# Side-chain substitutions in a minibinder against an Acinetobacter DUF551 protein

A phenylalanine in a loop, with a valine close by on either side, marked the site examined on this DUF551 domain-containing protein from Acinetobacter. Around it lay basic and acidic side chains and accessible stretches of backbone. Complexes of target and binder were modelled by computer, and every binding outcome is a prediction from those models.

Target sequence, possibly one domain of the protein: MDIQKEREAFEKYIQTVAHPHRSPKVMFFTVNDGHGNVIYCDISIQNQWETWLAAKVQAVPEWINVNDKLPPANILVLGMSQTRSNLFNIYNVMALDEFEEADVTYWMHLPEAPKTQEQSHD

Starting minibinder, 68 residues: SGLVREFKDLMAQPEILLRARGIDRPPPEALRQIIALAQEMKAEVPPSEPEAIEEFRELIAMYRGMLN

Modelled complex:
């Protein structure tokens, strides 16, 4: 995730959709907190930014070409083969060690399991 | 104009956030950013509002004092 690009998209959204007439200088003023974090001084904006980031972590994964990047060996991913599944577009949950046998050409991260209890964090 | 009030209202919020993160006062880098904002907003105050200009001067002096 490119945090600077996400911050620009967030500020554009807030300015144009939610607060078209507020001064961006004051609304989006940030400080460094001495721990390497950039924080908005307006607490409503900071809370919305944290929500924006949480939603982006839940964003739909993209198909990744195996020639560009492979997953870590210790996780499960969604794999598919364009060469094997030309007629059916078959994809399965698998680990990296299954890619060769399945002729996997593209893969994507699985979504995180639903969280039931942990809603707040900083 | 209400620029002084807008600045003061904004600065009250950062104090709460910084305390929540265990910081008693803004670190030097944050203080410099706050001073820069105050100077920029002071420059936007109409000349017809000398009391607001003086309030910004006092606020800037206060934050500069915190750097020591």
């Amino acid at each position: 995730m490119d945090i600077q690009k996400e911050r620009e998209a967030f500020e554009k959204y807030i300015q144009t959709v939610a607060h078209p007439h507020r001064s961006p200088k004051v609304m989006f003023f940030t400080v460094n907190d001495g721990h390497g974090n950039v924080i908005y001084c307006d607490i409503s904006i900071q809370n919305q930014w944290e929500t924006w980031l949480a939603a982006k972590v839940q964003a739909v994964p993209e198909w990744i070409n195996v020639n560009d990047k492979l997953p870590p060996a210790n996780i499960l991913v969604l794999g598919m083969s364009q060469t094997r599944s030309n007629l059916f577009n078959i994809y399965n949950v698998m680990a990296l060690d299954e890619f060769e046998e399945a002729d996997v050409t593209y893969w994507m991260h699985l979504p995180e399991a639903p969280k039931t209890q942990e809603q707040s964090h900083d | 104009s209400g620029l002084v009030r807008e600045f003061k209202d904004l600065m009250a919020q950062p104090e709460i956030l910084l305390r929540a993160r265990g910081i008693d006062r803004p670190p030097p880098e944050a203080l410099r950013q706050i001073i820069a904002l105050a100077q920029e907003m002071k420059a936007e105050v109409p000349p017809s509002e000398p009391e607001a200009i003086e309030e910004f001067r006092e606020l800037i002096a206060m934050y500069r004092g915190m750097l020591n």

The binder's first two helices flanked target Phe29, with binder Leu10 reaching it from helix 1 and binder Gln33 and Leu37 from helix 2. A script chose substitutions in the binder, and each variant was compared with the template, the best design up to that point.

## L10M/Q33L

L10M/Q33L made the modelled interaction much weaker, leaving no reliable pose. Binder Leu10 had nestled against target Val26, Phe29, Cys41 and Asp42, while binder Gln33 had hydrogen-bonded to the backbone of target Thr30 and Asn32. A leucine side chain cannot make such bonds, although the more flexible methionine may also have contributed.

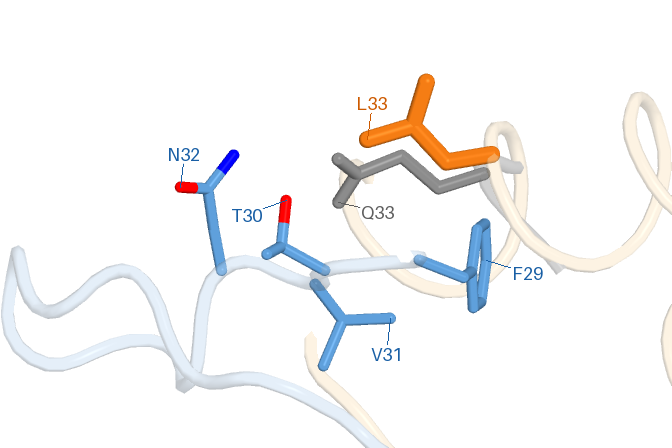
Q33L laid onto the template's pose near target Phe29, Thr30, Val31 and Asn32, with the old side chain gray, the new one orange and target residues blue. Dashes in these pictures mark polar contacts in a single prediction; the description keeps to bonds found in a majority of the models.

## P14L/I23V

The calculation strongly favored P14L/I23V. Neither position had made steady contact before. Now binder Leu14, in helix 1, lay against target Val31 and Cys41, and binder Val23, in the following loop, touched target His35. Binder Leu17 and Arg21 also gained contacts, while Met11 and Gln13 lost some. Replacing proline plausibly steadied the helix and covered nonpolar surface, but neither substitution was tested alone. This variant became the template.

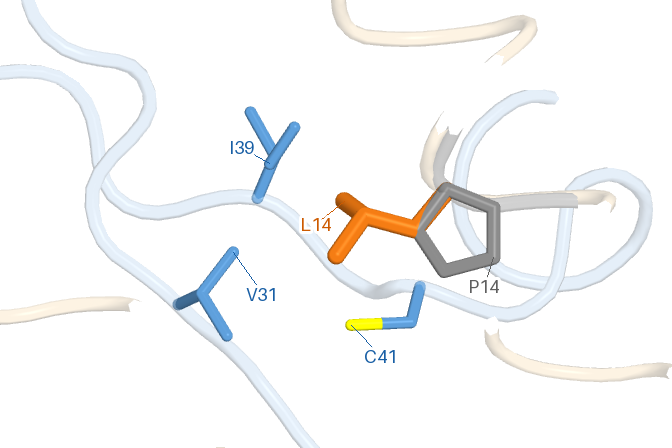
P14L beside target Val31, Ile39 and Cys41.

## Q13W/V23Y/E29S/A30Y

With Q13W/V23Y/E29S/A30Y, predicted binding fell sharply and the binder could not be placed with confidence. Binder Gln13 had hydrogen-bonded to the backbone of target Ile43, and binder Glu29 to target Asn32. Large aromatic rings at the other positions may have crowded target His35 and Val31.

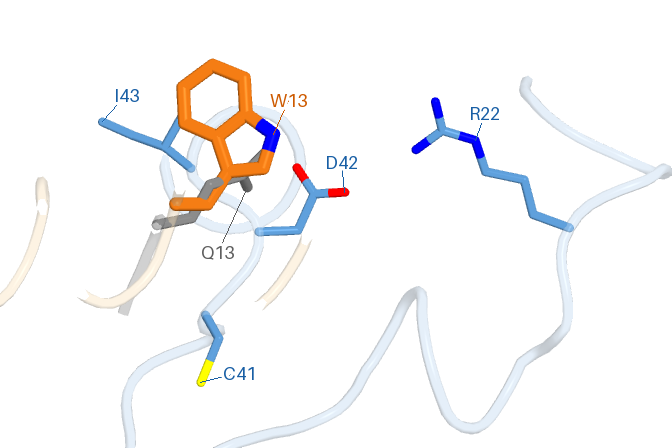
Q13W near target Arg22, Cys41, Asp42 and Ile43.

## Q13K/L18V/Q33E/E40F

Q13K/L18V/Q33E/E40F was heavily disfavored, and no dependable complex emerged. Both binder glutamines that had bonded to target backbone became charged, and phenylalanine could not replace the salt bridge from binder Glu40 to target Lys25. Valine also shortened the side chain that had met target Asp33. Any of these could have mattered.

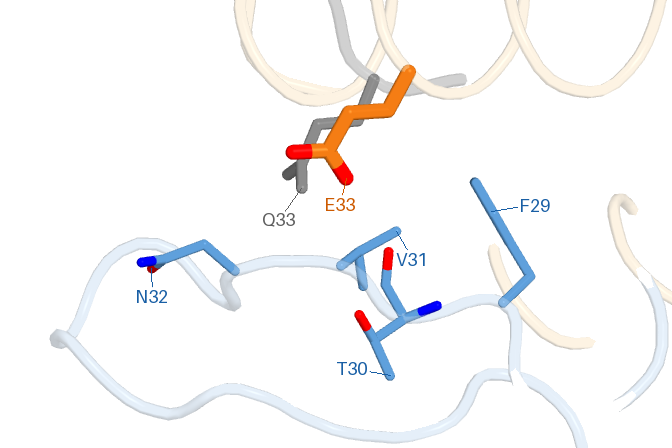
Q33E with target Phe29, Thr30, Val31 and Asn32.

## L10E/L18M/Q33K/E40D

The modelled interaction became far weaker with L10E/L18M/Q33K/E40D. Binder Glu10 formed a salt bridge with target Arg22, but lost leucine's contacts with Phe29 and Cys41 and sat near the like-charged Asp42. The shorter binder Asp40 scarcely reached target Lys25. Binder Lys33 still bonded to target Thr30, and binder Met18 still met target Asp33. The new salt bridge apparently did not offset the losses.

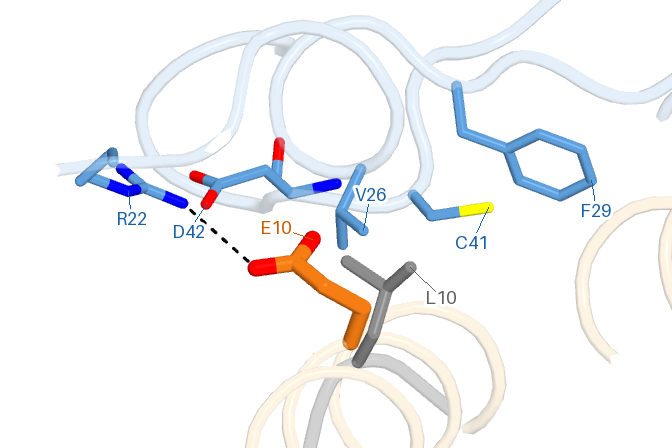
L10E among target Arg22, Val26, Phe29, Cys41 and Asp42.

## L14I/L18V/L37V/E40L

L14I/L18V/L37V/E40L greatly weakened predicted binding and left the pose uncertain. Three binder leucines, including Leu37 against target Lys25 and Phe29, became β-branched residues, which suit helices less well. The acid paired with target Lys25 at binder position 40 also disappeared, so both shape and charge may have been responsible.

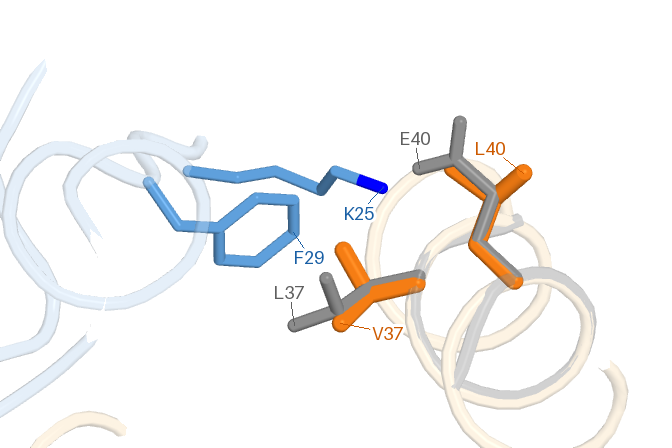
L37V and E40L laid onto the template's pose beside target Lys25 and Phe29.

## R21L/E29D

R21L/E29D gave a weaker modelled interaction. Binder Arg21, late in helix 1, had formed salt bridges with target Asp33 and Glu50 and touched Ile39. Leucine retained only the Asp33 contact and the backbone hydrogen bond to target His35. Binder Asp29 touched target Asn32 without bonding to it. Lost charge pairing was a likely cause, though not an isolated one.

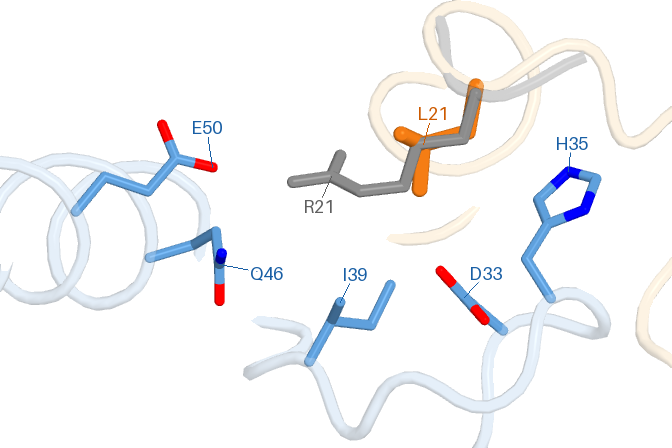
R21L near target Asp33, His35, Ile39, Gln46 and Glu50.

## D9N/L10H/E29D/E44P

The calculation strongly disfavored D9N/L10H/E29D/E44P. Salt bridges from binder Asp9 to target Arg22 and from binder Glu44 to target Lys25 vanished, and proline may have disturbed helix 2. Binder His10 bonded to the backbone of target Val26 but left Phe29, Cys41 and Asp42. Binder Asp29 only grazed target Asn32.

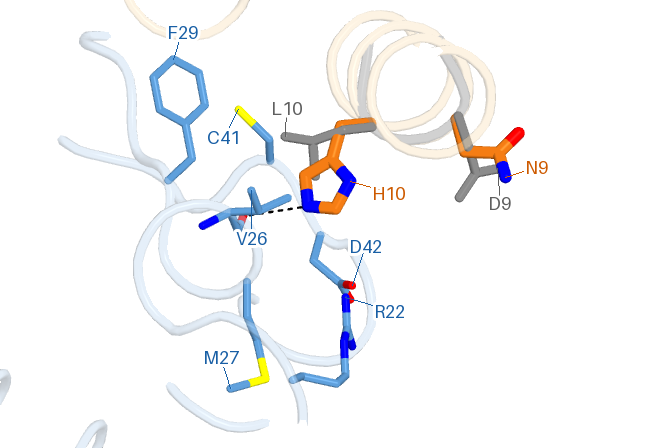
L10H and D9N with target Arg22, Val26, Met27, Phe29, Cys41 and Asp42.

## L10Q/E29D

Predicted binding was again much weaker with L10Q/E29D. Binder Gln10 hydrogen-bonded to the backbone of target Val26 and stayed beside Cys41 and Asp42, but lost Phe29. Binder Asp29 hardly reached target Asn32. Because E29D had also appeared in the less damaging R21L/E29D, the polar residue at position 10 seemed the likelier cause.

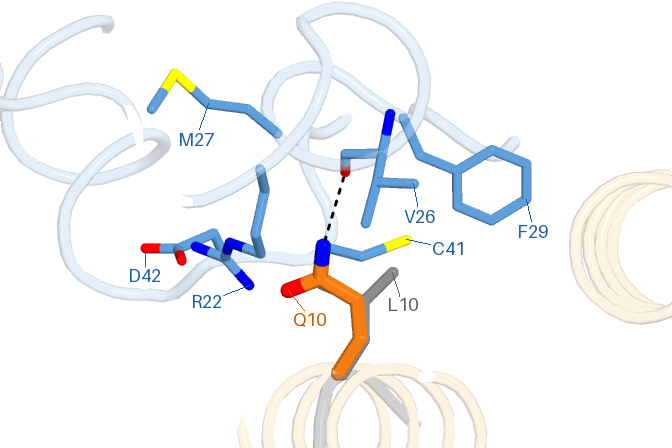
L10Q among target Arg22, Val26, Met27, Phe29, Cys41 and Asp42.

## L18I/R21Q/A30Q/I34M

L18I/R21Q/A30Q/I34M was strongly disfavored, and the binder shifted on the target. The new glutamines found backbone hydrogen bonds along target Thr30, Asn32 and Gly34, and binder Met34 met target Phe29. However, the Arg21 salt bridges were gone, binder Ile18 left target Asp33, and helix 1 lost contacts with target Ile43. The added bonds seemingly could not compensate.

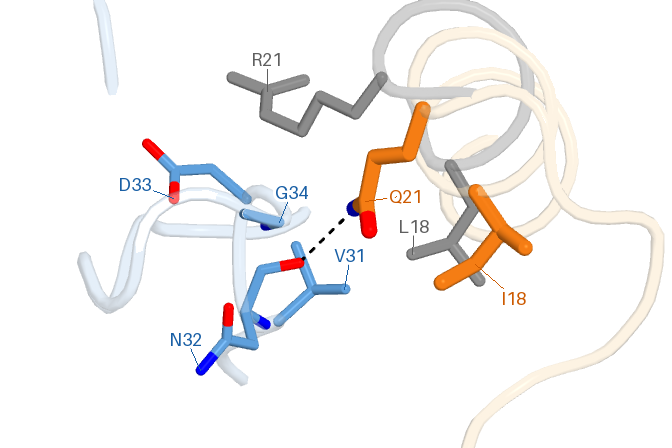
R21Q and L18I near target Val31, Asn32, Asp33 and Gly34, with the old binder laid onto the new pose.

## Q13H/L18Y/R21E/A30I

Under Q13H/L18Y/R21E/A30I, the modelled interaction weakened drastically and no trustworthy placement remained. Glutamate reversed the charge that had paired with target Asp33 and Glu50. Bulkier residues also replaced those touching target Asp33 and Val31, and histidine may not have reproduced the bond from binder Gln13 to target Ile43.

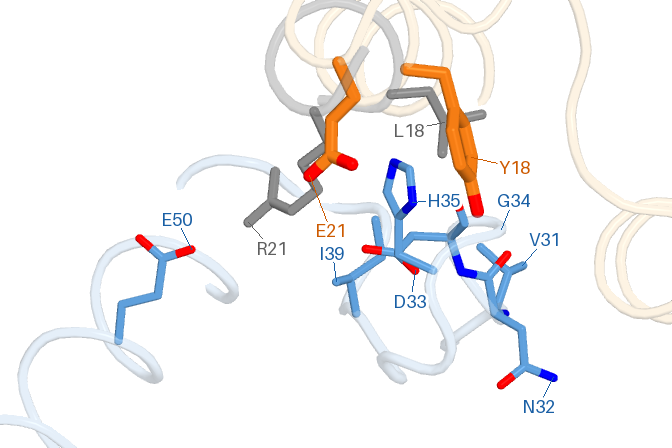
R21E and L18Y laid onto the template's pose near target Val31, Asp33, His35, Ile39 and Glu50.

## E6I/L14E/V23I/E44W

E6I/L14E/V23I/E44W was also heavily disfavored, with the binding mode unresolved. Glutamate put a charge where binder Leu14 had covered target Val31 and Cys41, probably a costly exchange. Tryptophan removed an acidic partner of target Lys25, while the isoleucines altered side chains that had touched target Val26 and His35.

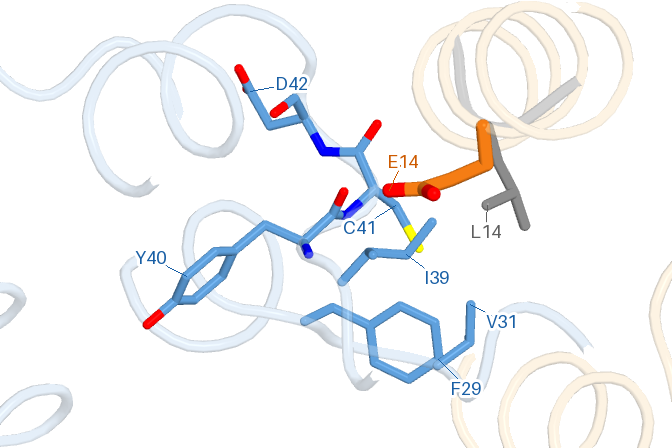
L14E laid onto the template's pose among target Phe29, Val31, Ile39, Tyr40, Cys41 and Asp42.

## L10A/L17F/R21A/E29D

L10A/L17F/R21A/E29D produced a large drop in predicted binding and no credible pose. The alanines removed most of the side chain lying against target Phe29 and the charge facing target Asp33 and Glu50. Phenylalanine may also have fitted poorly where binder Leu17 had met target Cys41, Ile43 and Gln46.

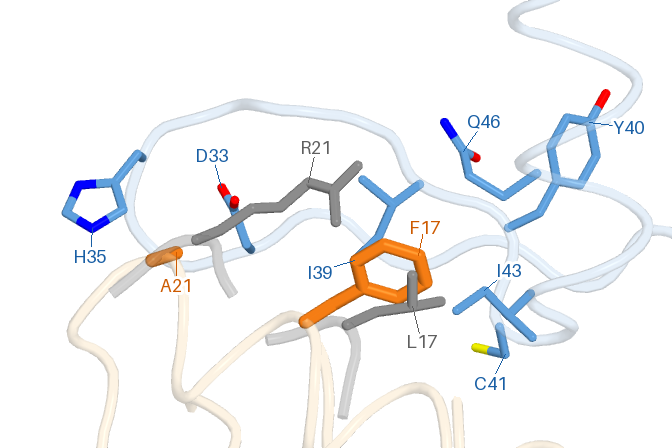
L17F and R21A with target Asp33, His35, Ile39, Cys41, Ile43 and Gln46.

## R21E/M41L

The modelled interaction weakened with R21E/M41L. Binder Leu41 preserved methionine's contact with target Val26, whereas binder Glu21 lost the salt bridges and lay near the like-charged target Asp33. Binder Gln33 also lost its bond to target Thr30. The pattern again suggested that position 21 benefited from a positive charge.

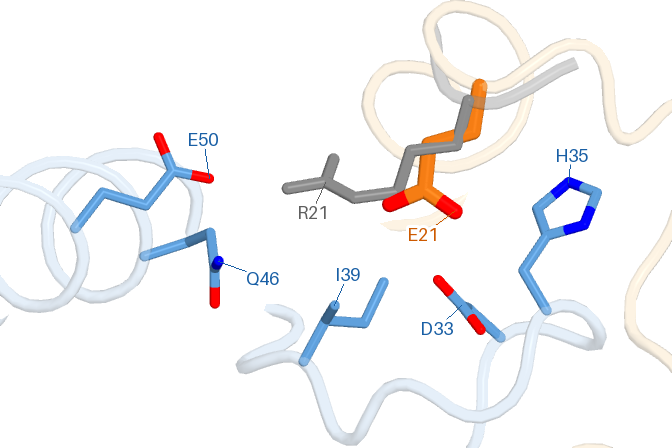
R21E near target Asp33, His35, Ile39, Gln46 and Glu50.

## V23T/A30I

V23T/A30I was disfavored by a wide margin. Binder Thr23 made no steady contact with target His35, while binder Ile30 still touched target Val31. Binder Ile16 and Leu17 lost target Ile43, and Leu17 exchanged Gln46 for Ile39. Extra bulk at position 30 may have displaced helix 1, but the contacts did not establish this.

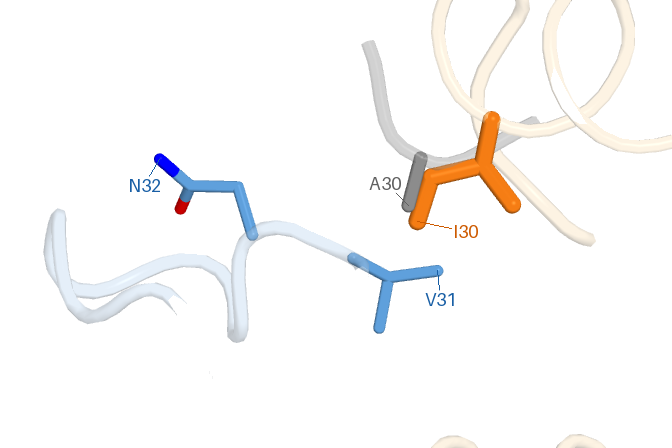
A30I beside target Val31 and Asn32.

## D9E/L10I/L17Q/L37M

D9E/L10I/L17Q/L37M left predicted binding essentially unchanged. Binder Glu9 kept the salt bridge to target Arg22, and binder Met37 kept the contacts with target Lys25 and Phe29. Binder Ile10 retained target Val26 and Cys41 but lost Phe29, which binder Met11 now touched. Binder Gln17 added hydrogen bonds to the backbone of target Tyr40 and Cys41. Gains and losses may have cancelled, and the template was retained.

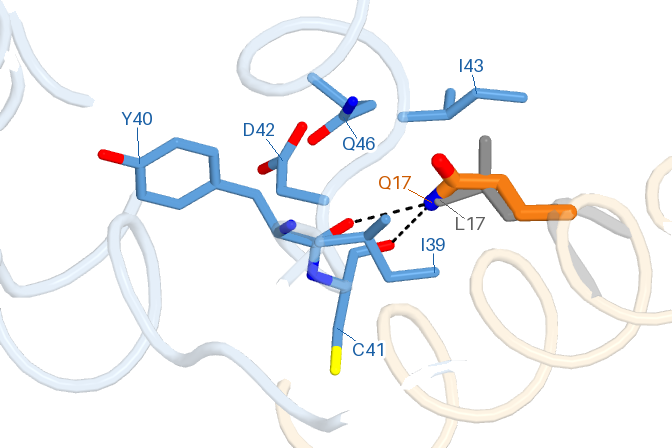
L17Q with target Ile39, Tyr40, Cys41, Asp42, Ile43 and Gln46.

## E6Y/I16W/P27R/L37I

E6Y/I16W/P27R/L37I made the modelled interaction much weaker. Binder Tyr6 gained a hydrogen bond to target Asp42, Trp16 and Ile37 kept the earlier contacts at their positions, and Arg27 lost target Asp33. The unchanged binder Leu10 came away from target Val26, Phe29 and Cys41, suggesting that added bulk had pried helix 1 from the surface.

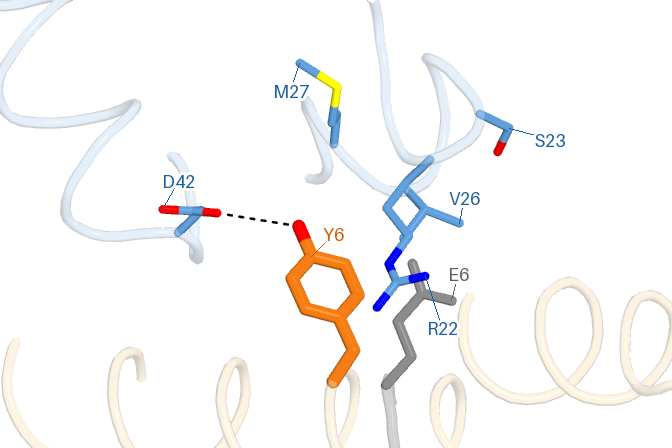
E6Y near target Arg22, Ser23, Val26, Met27 and Asp42.

## R5E/L17Q/E51R/R64K

R5E/L17Q/E51R/R64K made the modelled interaction stronger. Binder Gln17 hydrogen-bonded to the backbone of target Tyr40 and Cys41 while lying against Ile39, Ile43 and Gln46, although binder Glu29 and Gln33 lost their bonds to target Asn32. Position 5 in helix 1 and positions 51 and 64 in helix 3 made no steady target contact before or after. Gln17 was thus the most direct explanation, but indirect effects of the others could not be excluded. This variant became the template.

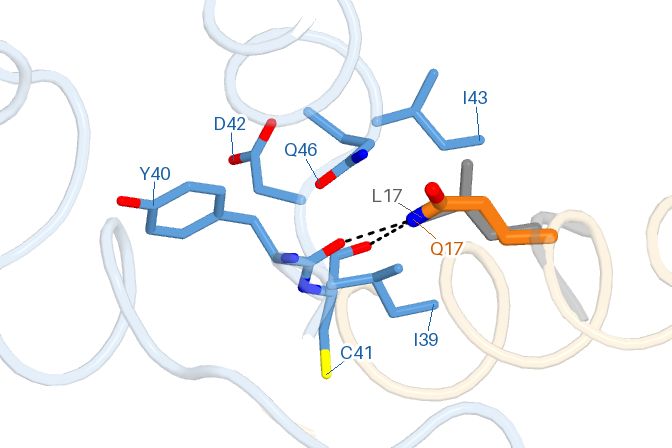
L17Q beside target Ile39, Tyr40, Cys41, Asp42, Ile43 and Gln46.

## L10F/E40K

The calculation strongly disfavored L10F/E40K and could not settle on a pose. Phenylalanine may have been too large for the space binder Leu10 occupied between target Val26, Phe29 and Cys41. Lysine also replaced the acid paired with target Lys25, probably turning attraction into repulsion.

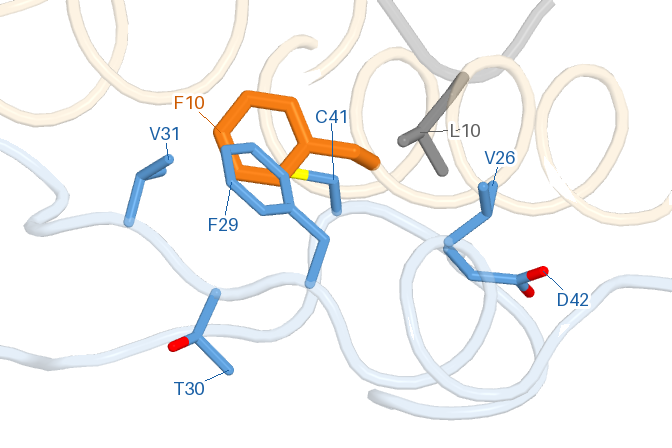
L10F laid onto the template's pose among target Val26, Phe29, Thr30, Val31, Cys41 and Asp42.

## The resulting design and the target's preferences

The best design carried R5E/P14L/L17Q/I23V/E51R/R64K. Its interface was modelled with confidence, and its predicted binding was far stronger than that of the starting design.

Final sequence: SGLVEEFKDLMAQLEIQLRARGVDRPPPEALRQIIALAQEMKAEVPPSEPRAIEEFRELIAMYKGMLN

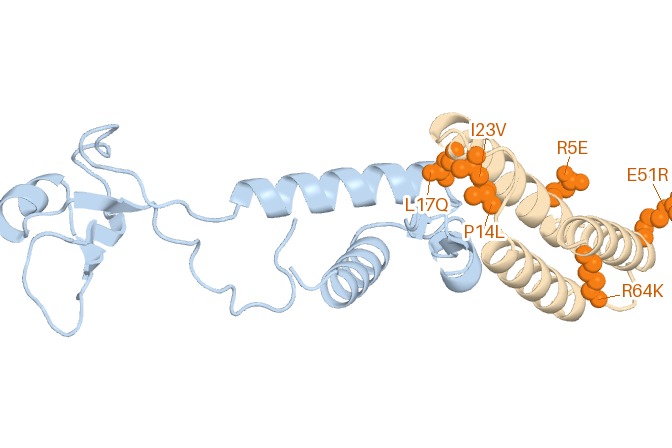
The final complex, with the target pale blue, the binder pale orange and side chains differing from the start as orange spheres.

Although substitutions were always tested in groups, the predictions favored a nonpolar centre of medium-sized side chains. Binder Leu10, Leu14 and Leu37 covered target Val26, Phe29, Val31 and Cys41, with Ala30 against target Val31 and Val23 against target His35. Isoleucine at 10 and methionine at 37 were tolerated within one variant.

Around this centre, the calculations favored glutamines at binder positions 13, 17 and 33, bonding to target backbone at Ile43, Tyr40/Cys41 and Thr30, respectively. They also favored complementary charges: binder Arg21 facing target Asp33 and Glu50, an acid at 9 facing target Arg22, and glutamates at 40 and 44 facing target Lys25.

The changes to avoid, judging from the disfavored variants, were polar, aromatic or very small residues at binder position 10, charge at 14, extra bulk at 30, and removal or reversal of the paired charges.